# Substitutions in a nanobody directed at a SnoaL-like protein

The target is a SnoaL-like domain-containing protein from Nitrososphaerota.

Target sequence: MNQNIELVKKFYSLFGKQDRAFLELCDDNIEWTVMKNMPNGGTHTGKKAVFDGYFPKLFAKFAEFHVITDEFITADNRVIVFGTYKITSKSKKKFDAPFVHIYTIQDSKIAKFRQYSDTKEIQNAID

Starting nanobody, numbered sequentially along the chain: QVQLVESGGGSVQAGGSLRLSCAASGQTSLVAMYGWFRQAPGKEREGVAALNVLLGRTYYADSVKGRFTVSLDNAKNTVYLQMNSLKPEDTALYYCAAVNRFPPGVLPPSSYAYWGQGTQVTVSA

Modelled complex:
């Protein structure tokens, strides 16, 4: 759905700017599932666990961690996003890891997120 | 609205350590940056340390780098400033501050919207 893609694009834009208004696009009980082999991987539930817990611990392991989106498609109430993580390690080495993000939209809010990526590349960037 | 209450100030001899606490309440989920500031008598308020909540990234004034550490306890909504190797020049009233958006500069006081009342730190020679 075009409106669901616009919501997800707005989320990436606000998140990338560290504009906390992105919280308004998320359900209070959002389920954020990242692959087991991500740093602190698994499912995080609720805005605080995700955005004040998981993400700061993830980002602190790298000098830079950028989410570059490539393609957006829809299927029912989901938005599937293909892209690349562009990572700079603390020792300044560059790594690219492909990702797929799957957003489930309910009541015009992001209710669930699921990630697939090359976690070996991501782990290799932690130094 | 965010309320900030500092504690942990006191008197210490040079070379000593103190840990300041800043308890945040209210709409704390909206806070993008926490900062620690200080103001000595007759001087302007200056940024000491800051923490970007989303990125987990910390920032320090050159005068305190390597001696001070800022951290956040998410469960307690409490920001800490660990101050080691204290010098008489660190004597000041220390303030906790917060803002809901990542500012263009992280150490200027003008970047922050919410402020605590301050806690006194006195370092004797």
């Amino acid at each position: 759905m075009n409106q669901n893609i616009e919501l997800v694009k707005k989320f990436y834009s606000l998140f990338g700017k560290q504009d906390r208004a992105f919280l308004e696009l998320c359900d209070d009980n959002i389920e954020w599932t990242v692959m087991k082999n991500m740093p602190n991987g698994g499912t995080h539930t609720g805005k605080k666990a995700v955005f004040d817990g998981y993400f700061p611990k993830l980002f602190a392991k790298f000098a830079e961690f950028h989410v570059i989106t490539d393609e957006f498609i829809t299927a029912d109430n989901r938005v599937i996003v293909f892209g690349t993580y562009k990572i700079t390690s603390k020792s300044k080495k560059k790594f690219d890891a492909p990702f797929v993000h799957i957003y489930t939209i309910q009541d015009s809010k992001i209710a669930k997120f699921r990630q697939y990526s090359d976690t070996k590349e991501i782990q290799n960037a932690i130094d | 609205q965010v309320q900030l209450v500092e504690s942990g100030g006191g008197s210490v001899q040079a070379g000593g350590s103190l840990r300041l606490s800043c308890a945040a309440s209210g709409q704390t989920s909206l806070v993008a940056m926490y900062g620690w500031f200080r103001q000595a008598p007759g001087k302007e308020r200056e940024g000491v340390a800051a923490l970007n909540v989303l990125l987990g990234r910390t920032y320090y004034a050159d005068s305190v780098k390597g001696r001070f550490t800022v951290s956040l306890d998410n469960a307690k909504n409490t920001v800490y400033l660990q101050m080691n190797s204290l010098k008489p020049e660190d004597t000041a009233l220390y303030y906790c501050a917060a803002v809901n958006r990542f500012p263009p500069g992280v150490l200027p006081p003008s970047s922050y919207a919410y402020w605590g009342q301050g806690t006194q730190v006195t370092v004797s020679a």

All structures and effects on binding described here are computed, and none has been measured.

Mutant 1. The substitution F102S, in the binder's CDR3, is predicted to improve binding over the starting design. The phenylalanine only grazes K17 and Q18 in a loop of the target, and the serine keeps a light contact with Q18 alone. An aromatic ring that buries so little surface probably contributes little beside these polar residues, which may be why a small polar side chain suits the site better. This mutant becomes the running best.

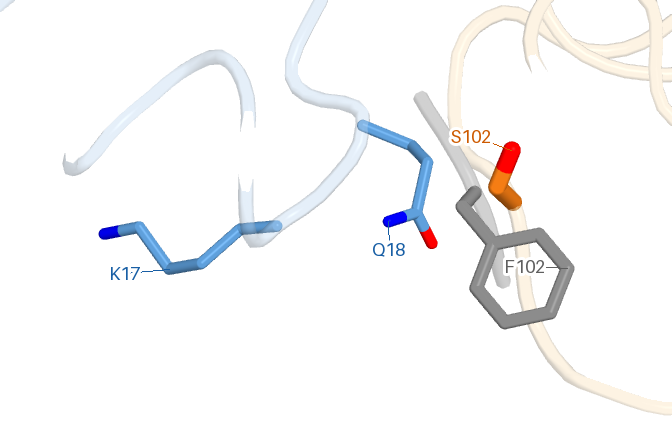
F102S beside target K17 and Q18, with the old side chain in gray, the new one in orange and the target's residues in blue. Here and below, any dashes link polar atoms that lie close in one sampled model; only those that persist from model to model count as bonds in the text.

Mutant 2. With V31R in CDR1 and L55V in CDR2, the design scores far below the running best. Before the change, binder V31 brushes target R20, while binder L55 rests against target Q18 and F59. The mutant cannot be placed reliably on the target, so its contacts are unknown. Valine may be too short to reach F59, and the new arginine may be repelled by R20, but the two effects cannot be separated. Neither substitution is kept.

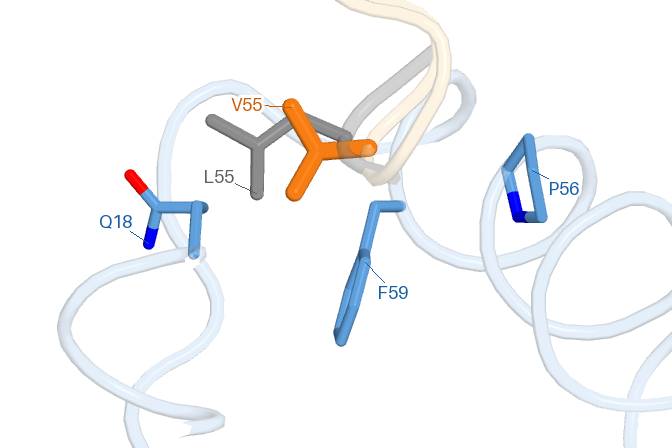
L55V, overlaid on the earlier design's pose, with target Q18, P56 and F59.

Mutant 3. Pairing A32E in CDR1 with L55I in CDR2 is predicted to impair binding severely. Binder A32 lies against target R20, so a glutamate might seem well placed for a salt bridge, yet no dependable model of the complex emerges. The space filled by alanine may be too tight for a longer side chain. Alternatively, isoleucine, which branches closer to the backbone, may fail to reproduce the leucine's fit against target Q18 and F59. Both substitutions are dropped.

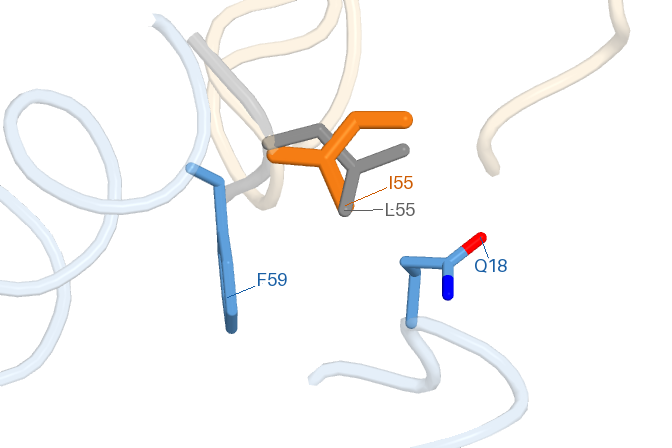
L55I, superimposed on the earlier design's pose, with target Q18 and F59.

Mutant 4. The combination of V53D in CDR2 and S102G in CDR3 scores far below the running best. Both original residues make only marginal contacts, the valine with target R20, D52 and P56 and the serine with target Q18. How the mutant sits on the target is uncertain. A carboxylate near target D52 could be repelled, and glycine could loosen CDR3, although neither explanation is tested alone. The binder retains V53 and S102.

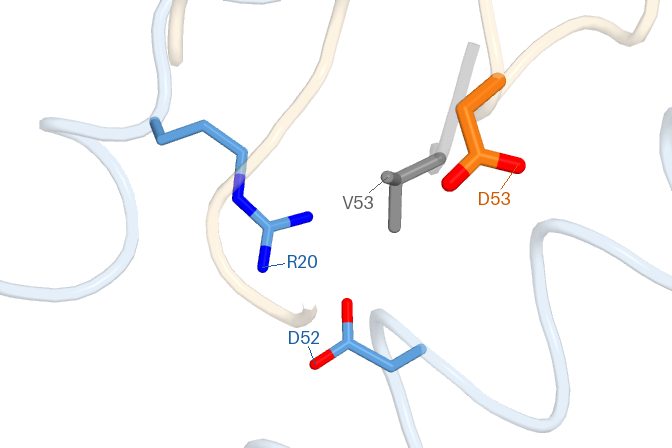
V53D with target R20 and D52.

Mutant 5. On its own, L54P in CDR2 is predicted to impair binding greatly. In the running best this leucine nestles against target F15, Q18 and F22, whereas the proline mutant has no convincing bound arrangement. Proline lacks the reach of leucine, removes a backbone NH and restricts the shape of the loop. The likely cost is a loss of hydrophobic packing against the target's aromatic rings, perhaps with distortion of CDR2 as well. The leucine stays.

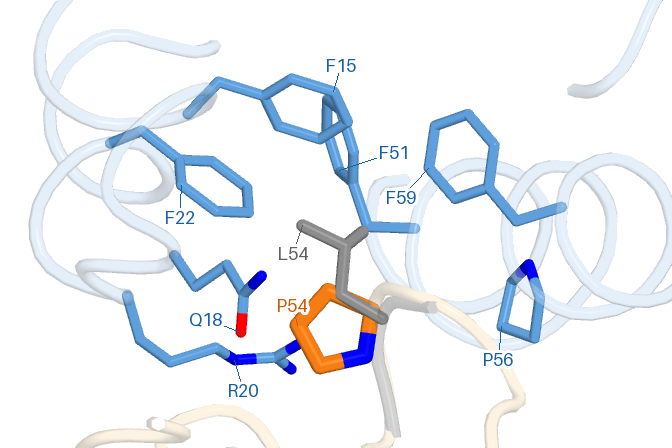
L54P among target F15, Q18, R20, F22, F51, P56 and F59.

Mutant 6. Together, N52S in CDR2 and R101K in CDR3 score far above the running best. The asparagine only skims target Q18, while the serine forms a hydrogen bond to it. Binder R101, which makes a salt bridge with target D19 in the starting design, has no persistent contact by this stage, and the lysine that replaces it settles against D19. The short hydroxyl side chain may meet Q18 at a better distance, and a flexible, positive lysine is a reasonable neighbor for an aspartate. The gain belongs to the pair, since neither is tried alone, and both are carried forward.

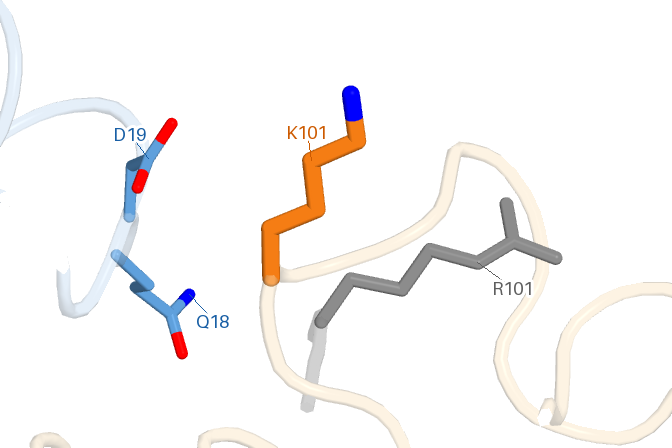
R101K with target Q18 and D19.

Mutant 7. Adding a methyl group to CDR2 through G56A is predicted to improve binding. The glycine makes only glancing contact with target P56 and A60, whereas the alanine packs against the ring of P56. Elsewhere, binder L54 loses its packing with target F22. The new nonpolar contact, possibly helped by a less flexible backbone, appears to outweigh that loss. G56A joins the running best.

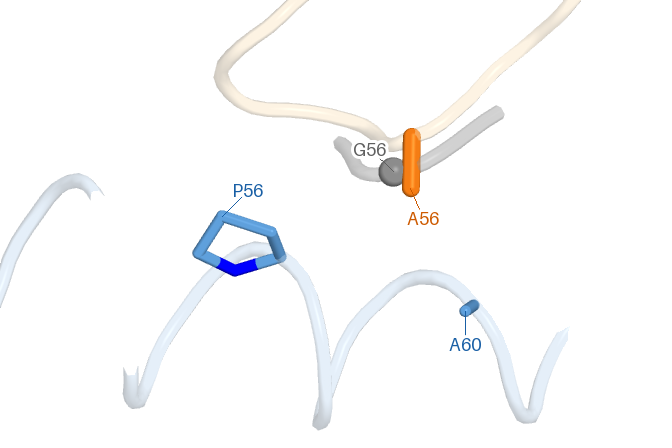
G56A with target P56 and A60.

Mutant 8. L30R, in CDR1, scores below the running best. The leucine sits at the fringe of target R20 and L23, and the arginine reaches out to form a salt bridge with target E24. That added interaction does not account for the decline. An exposed ion pair often gains little over the same charges in water, and a positive side chain near target R20 may carry a cost of its own. The substitution is not retained.

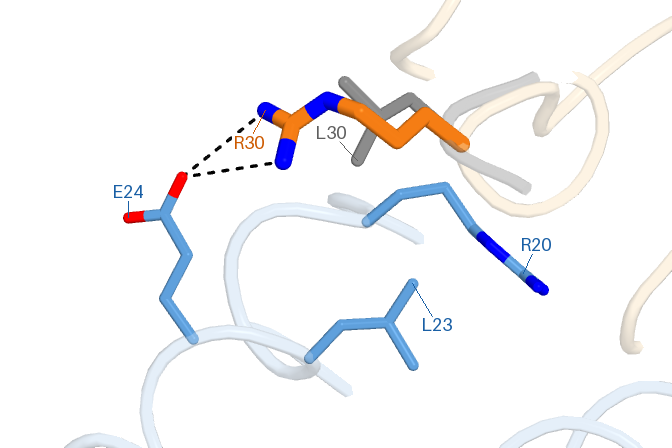
L30R with target R20, L23 and E24.

Mutant 9. The CDR1 substitution A32S is predicted to impair binding. Serine preserves the alanine's packing against target R20 and adds a hydrogen bond to the backbone of target Q18, while binder K101 gains a salt bridge with target D19. The contacts alone would therefore suggest the opposite result. One possibility is that removing water from a hydroxyl in this close space costs more than the new bonds repay. Alanine remains at binder position 32.

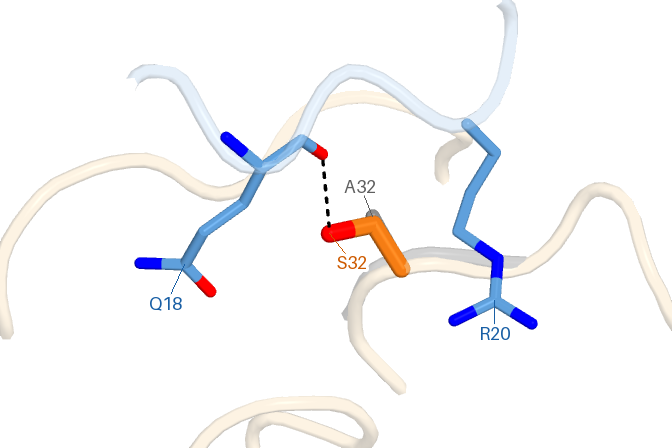
A32S with target Q18 and R20.

Mutant 10. Carrying L55S in CDR2, the binder scores far below the running best. The leucine's packing against target Q18 and F59 gives way to faint contacts with Q18, F59 and A60. A hydrogen bond appears between binder S102 and target Q18 but does not compensate. Because this substitution is made alone, it shows that the predicted interface depends on binder position 55, most likely for a nonpolar side chain that can cover F59. The leucine is kept.

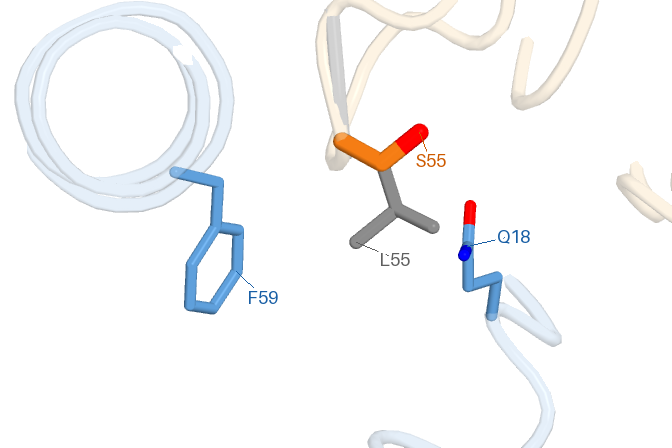
L55S with target Q18 and F59.

Mutant 11. M33Y, in CDR1, leaves predicted binding essentially unchanged. Methionine scarcely reaches target Q18, whereas tyrosine both lies against it and forms a hydrogen bond with it. Q18 is already engaged by binder S52 and L55, so a further partner may have little to add. The running best keeps its methionine.

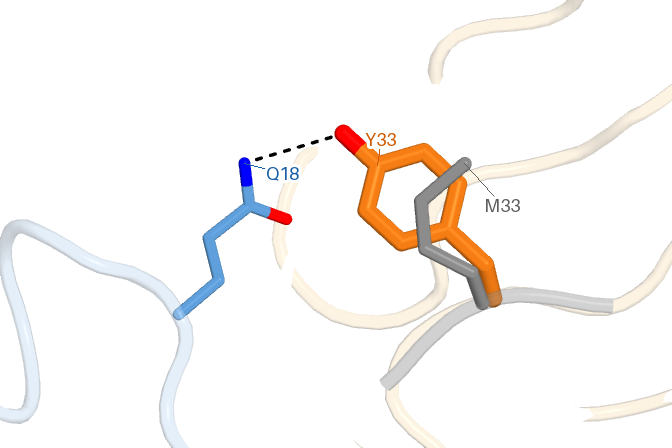
M33Y with target Q18.

Mutant 12. Placing an aromatic ring in CDR1 with L30Y is predicted to impair binding. Tyrosine packs against target R20, L23 and E24, where leucine merely brushes the first two, and binder S102 gains a hydrogen bond to target Q18. These contacts offer no clear reason for the loss. Both tyrosine and arginine engage the target more at this position and both fare worse, which suggests that extending a larger side chain toward target E24 is unproductive. Binder L30 stays.

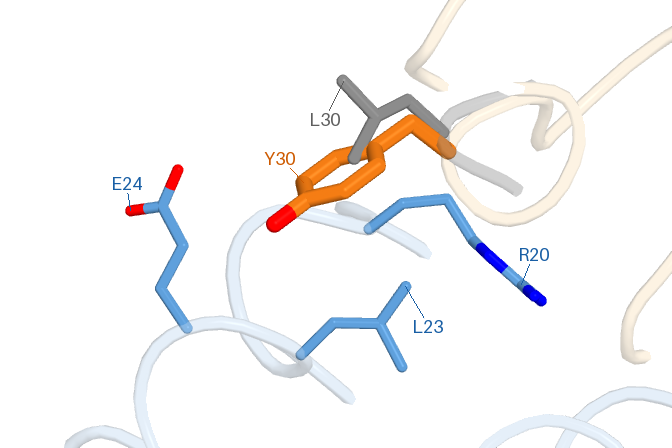
L30Y with target R20, L23 and E24.

Mutant 13. A double substitution in CDR2, S52D with L55F, scores far below the running best. The contacts look much the same: the aspartate keeps the hydrogen bond to target Q18, and the phenylalanine still lies against target Q18 and F59. The cause may instead be the price of partly burying a charge, or the strain of fitting a rigid ring where leucine sat. Either substitution could be responsible, and both are discarded.

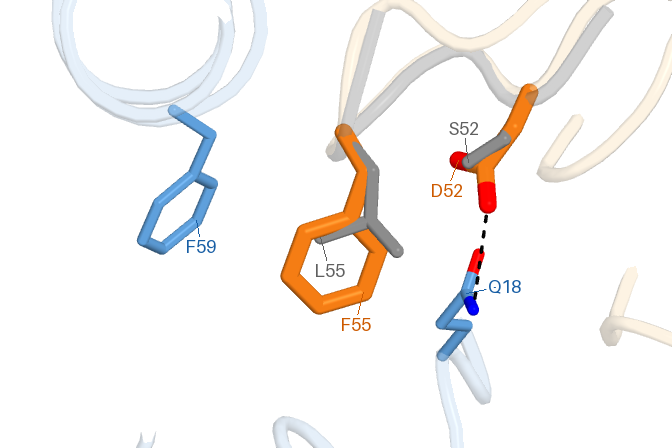
L55F and S52D with target Q18 and F59.

Mutant 14. S102K and P104E, both in CDR3, are together predicted to improve binding. In the running best, binder S102 now rests against target Q18. The lysine maintains that packing and adds a hydrogen bond between its own backbone and that of Q18. Neither proline nor glutamate at binder position 104 holds a lasting contact with the target. Since the new bond uses main-chain atoms, it may reflect a change in loop shape, which either substitution could bring about. Both enter the running best.

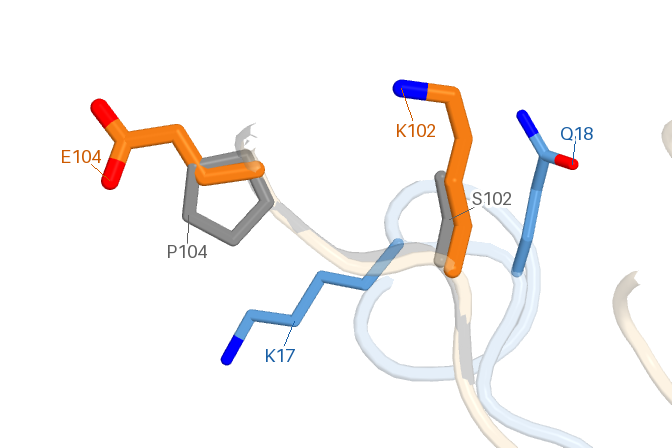
S102K and P104E with target K17 and Q18.

Mutant 15. L54Y in CDR2, combined with the reversion K101R in CDR3, scores far below the running best. At this point binder L54 is packed against target F15, F55 and F59, and binder K101 against target D19. The mutant yields no trustworthy placement from which to read new contacts. Tyrosine may be too bulky or too polar for the cluster of phenylalanines, while the arginine undoes part of the pair favored in mutant 6. The loss cannot be assigned to one of them, and neither is adopted.

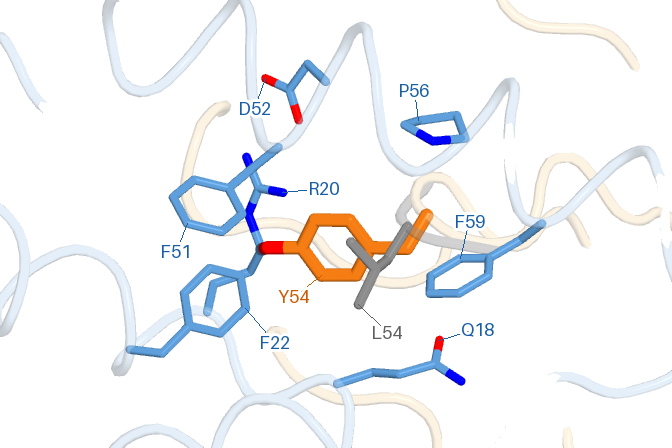
L54Y among target Q18, R20, F22, F51, D52, P56 and F59.

Mutant 16. The CDR3 substitution N100L is predicted to impair binding sharply. Asparagine and leucine make the same main-chain hydrogen bond with the backbone of target R20, so the contacts leave the result unexplained. The asparagine side chain may help to organize CDR3 through polar interactions that leucine cannot make. The running best is unchanged.

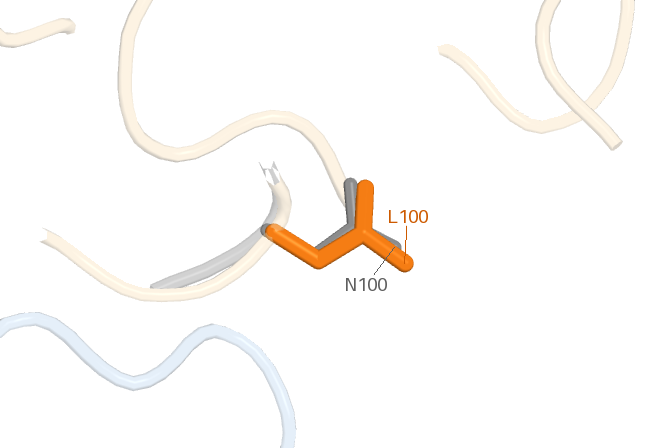
N100L, with no target residue near enough to be drawn.

The best design overall is mutant 14, which differs from the starting nanobody by N52S, G56A, R101K, F102K and P104E. It scores far above the start, and its interface is predicted with confidence.

Final sequence: QVQLVESGGGSVQAGGSLRLSCAASGQTSLVAMYGWFRQAPGKEREGVAALSVLLARTYYADSVKGRFTVSLDNAKNTVYLQMNSLKPEDTALYYCAAVNKKPEGVLPPSSYAYWGQGTQVTVSA

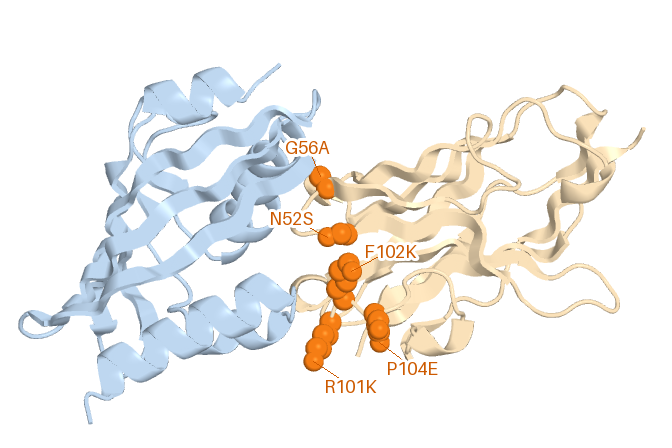
The whole final complex, with the target in pale blue, the binder in pale orange and the side chains that differ from the start as orange spheres.

The predictions favor a binder that meets two kinds of surface on this target. The first is a nonpolar patch on the target's helices, served by CDR2. Binder L54 packs against target F15, F55 and F59, binder L55 against target F59 and the nearby Q18, and binder A56 against target P56. Leucine is the preferred residue among those tried at binder positions 54 and 55, and alanine is preferred to glycine at 56. Around this patch, binder R57 and the framework residue N74 form hydrogen bonds to the backbone of target A63 and D52 respectively, although neither is tested by substitution.

The second surface is the polar stretch from target Q18 to R20. Here the predictions favor a small alanine at binder position 32 against R20, and serine at 52 together with lysine at 101 to meet Q18 and D19. Much of the modelled recognition runs through the binder's backbone, with S29 and N100 bonding to target R20 and K102 to target Q18. Asparagine is favored over leucine at binder position 100, and lysine at 102 is favored in the company of glutamate at 104.

The predictions argue most consistently against replacing either CDR2 leucine. Every mutant that does so falls far behind, though only L54P and L55S isolate the effect. They also disfavor arginine or tyrosine at binder position 30 and serine at 32. Charged residues at binder positions 31, 32, 52 and 53 deserve caution, with the reservation that each is tried only in a pair. An extra hydrogen bond or salt bridge is not enough to improve predicted binding to this target, and the favored designs keep the leucine packing intact while refining the fit around it.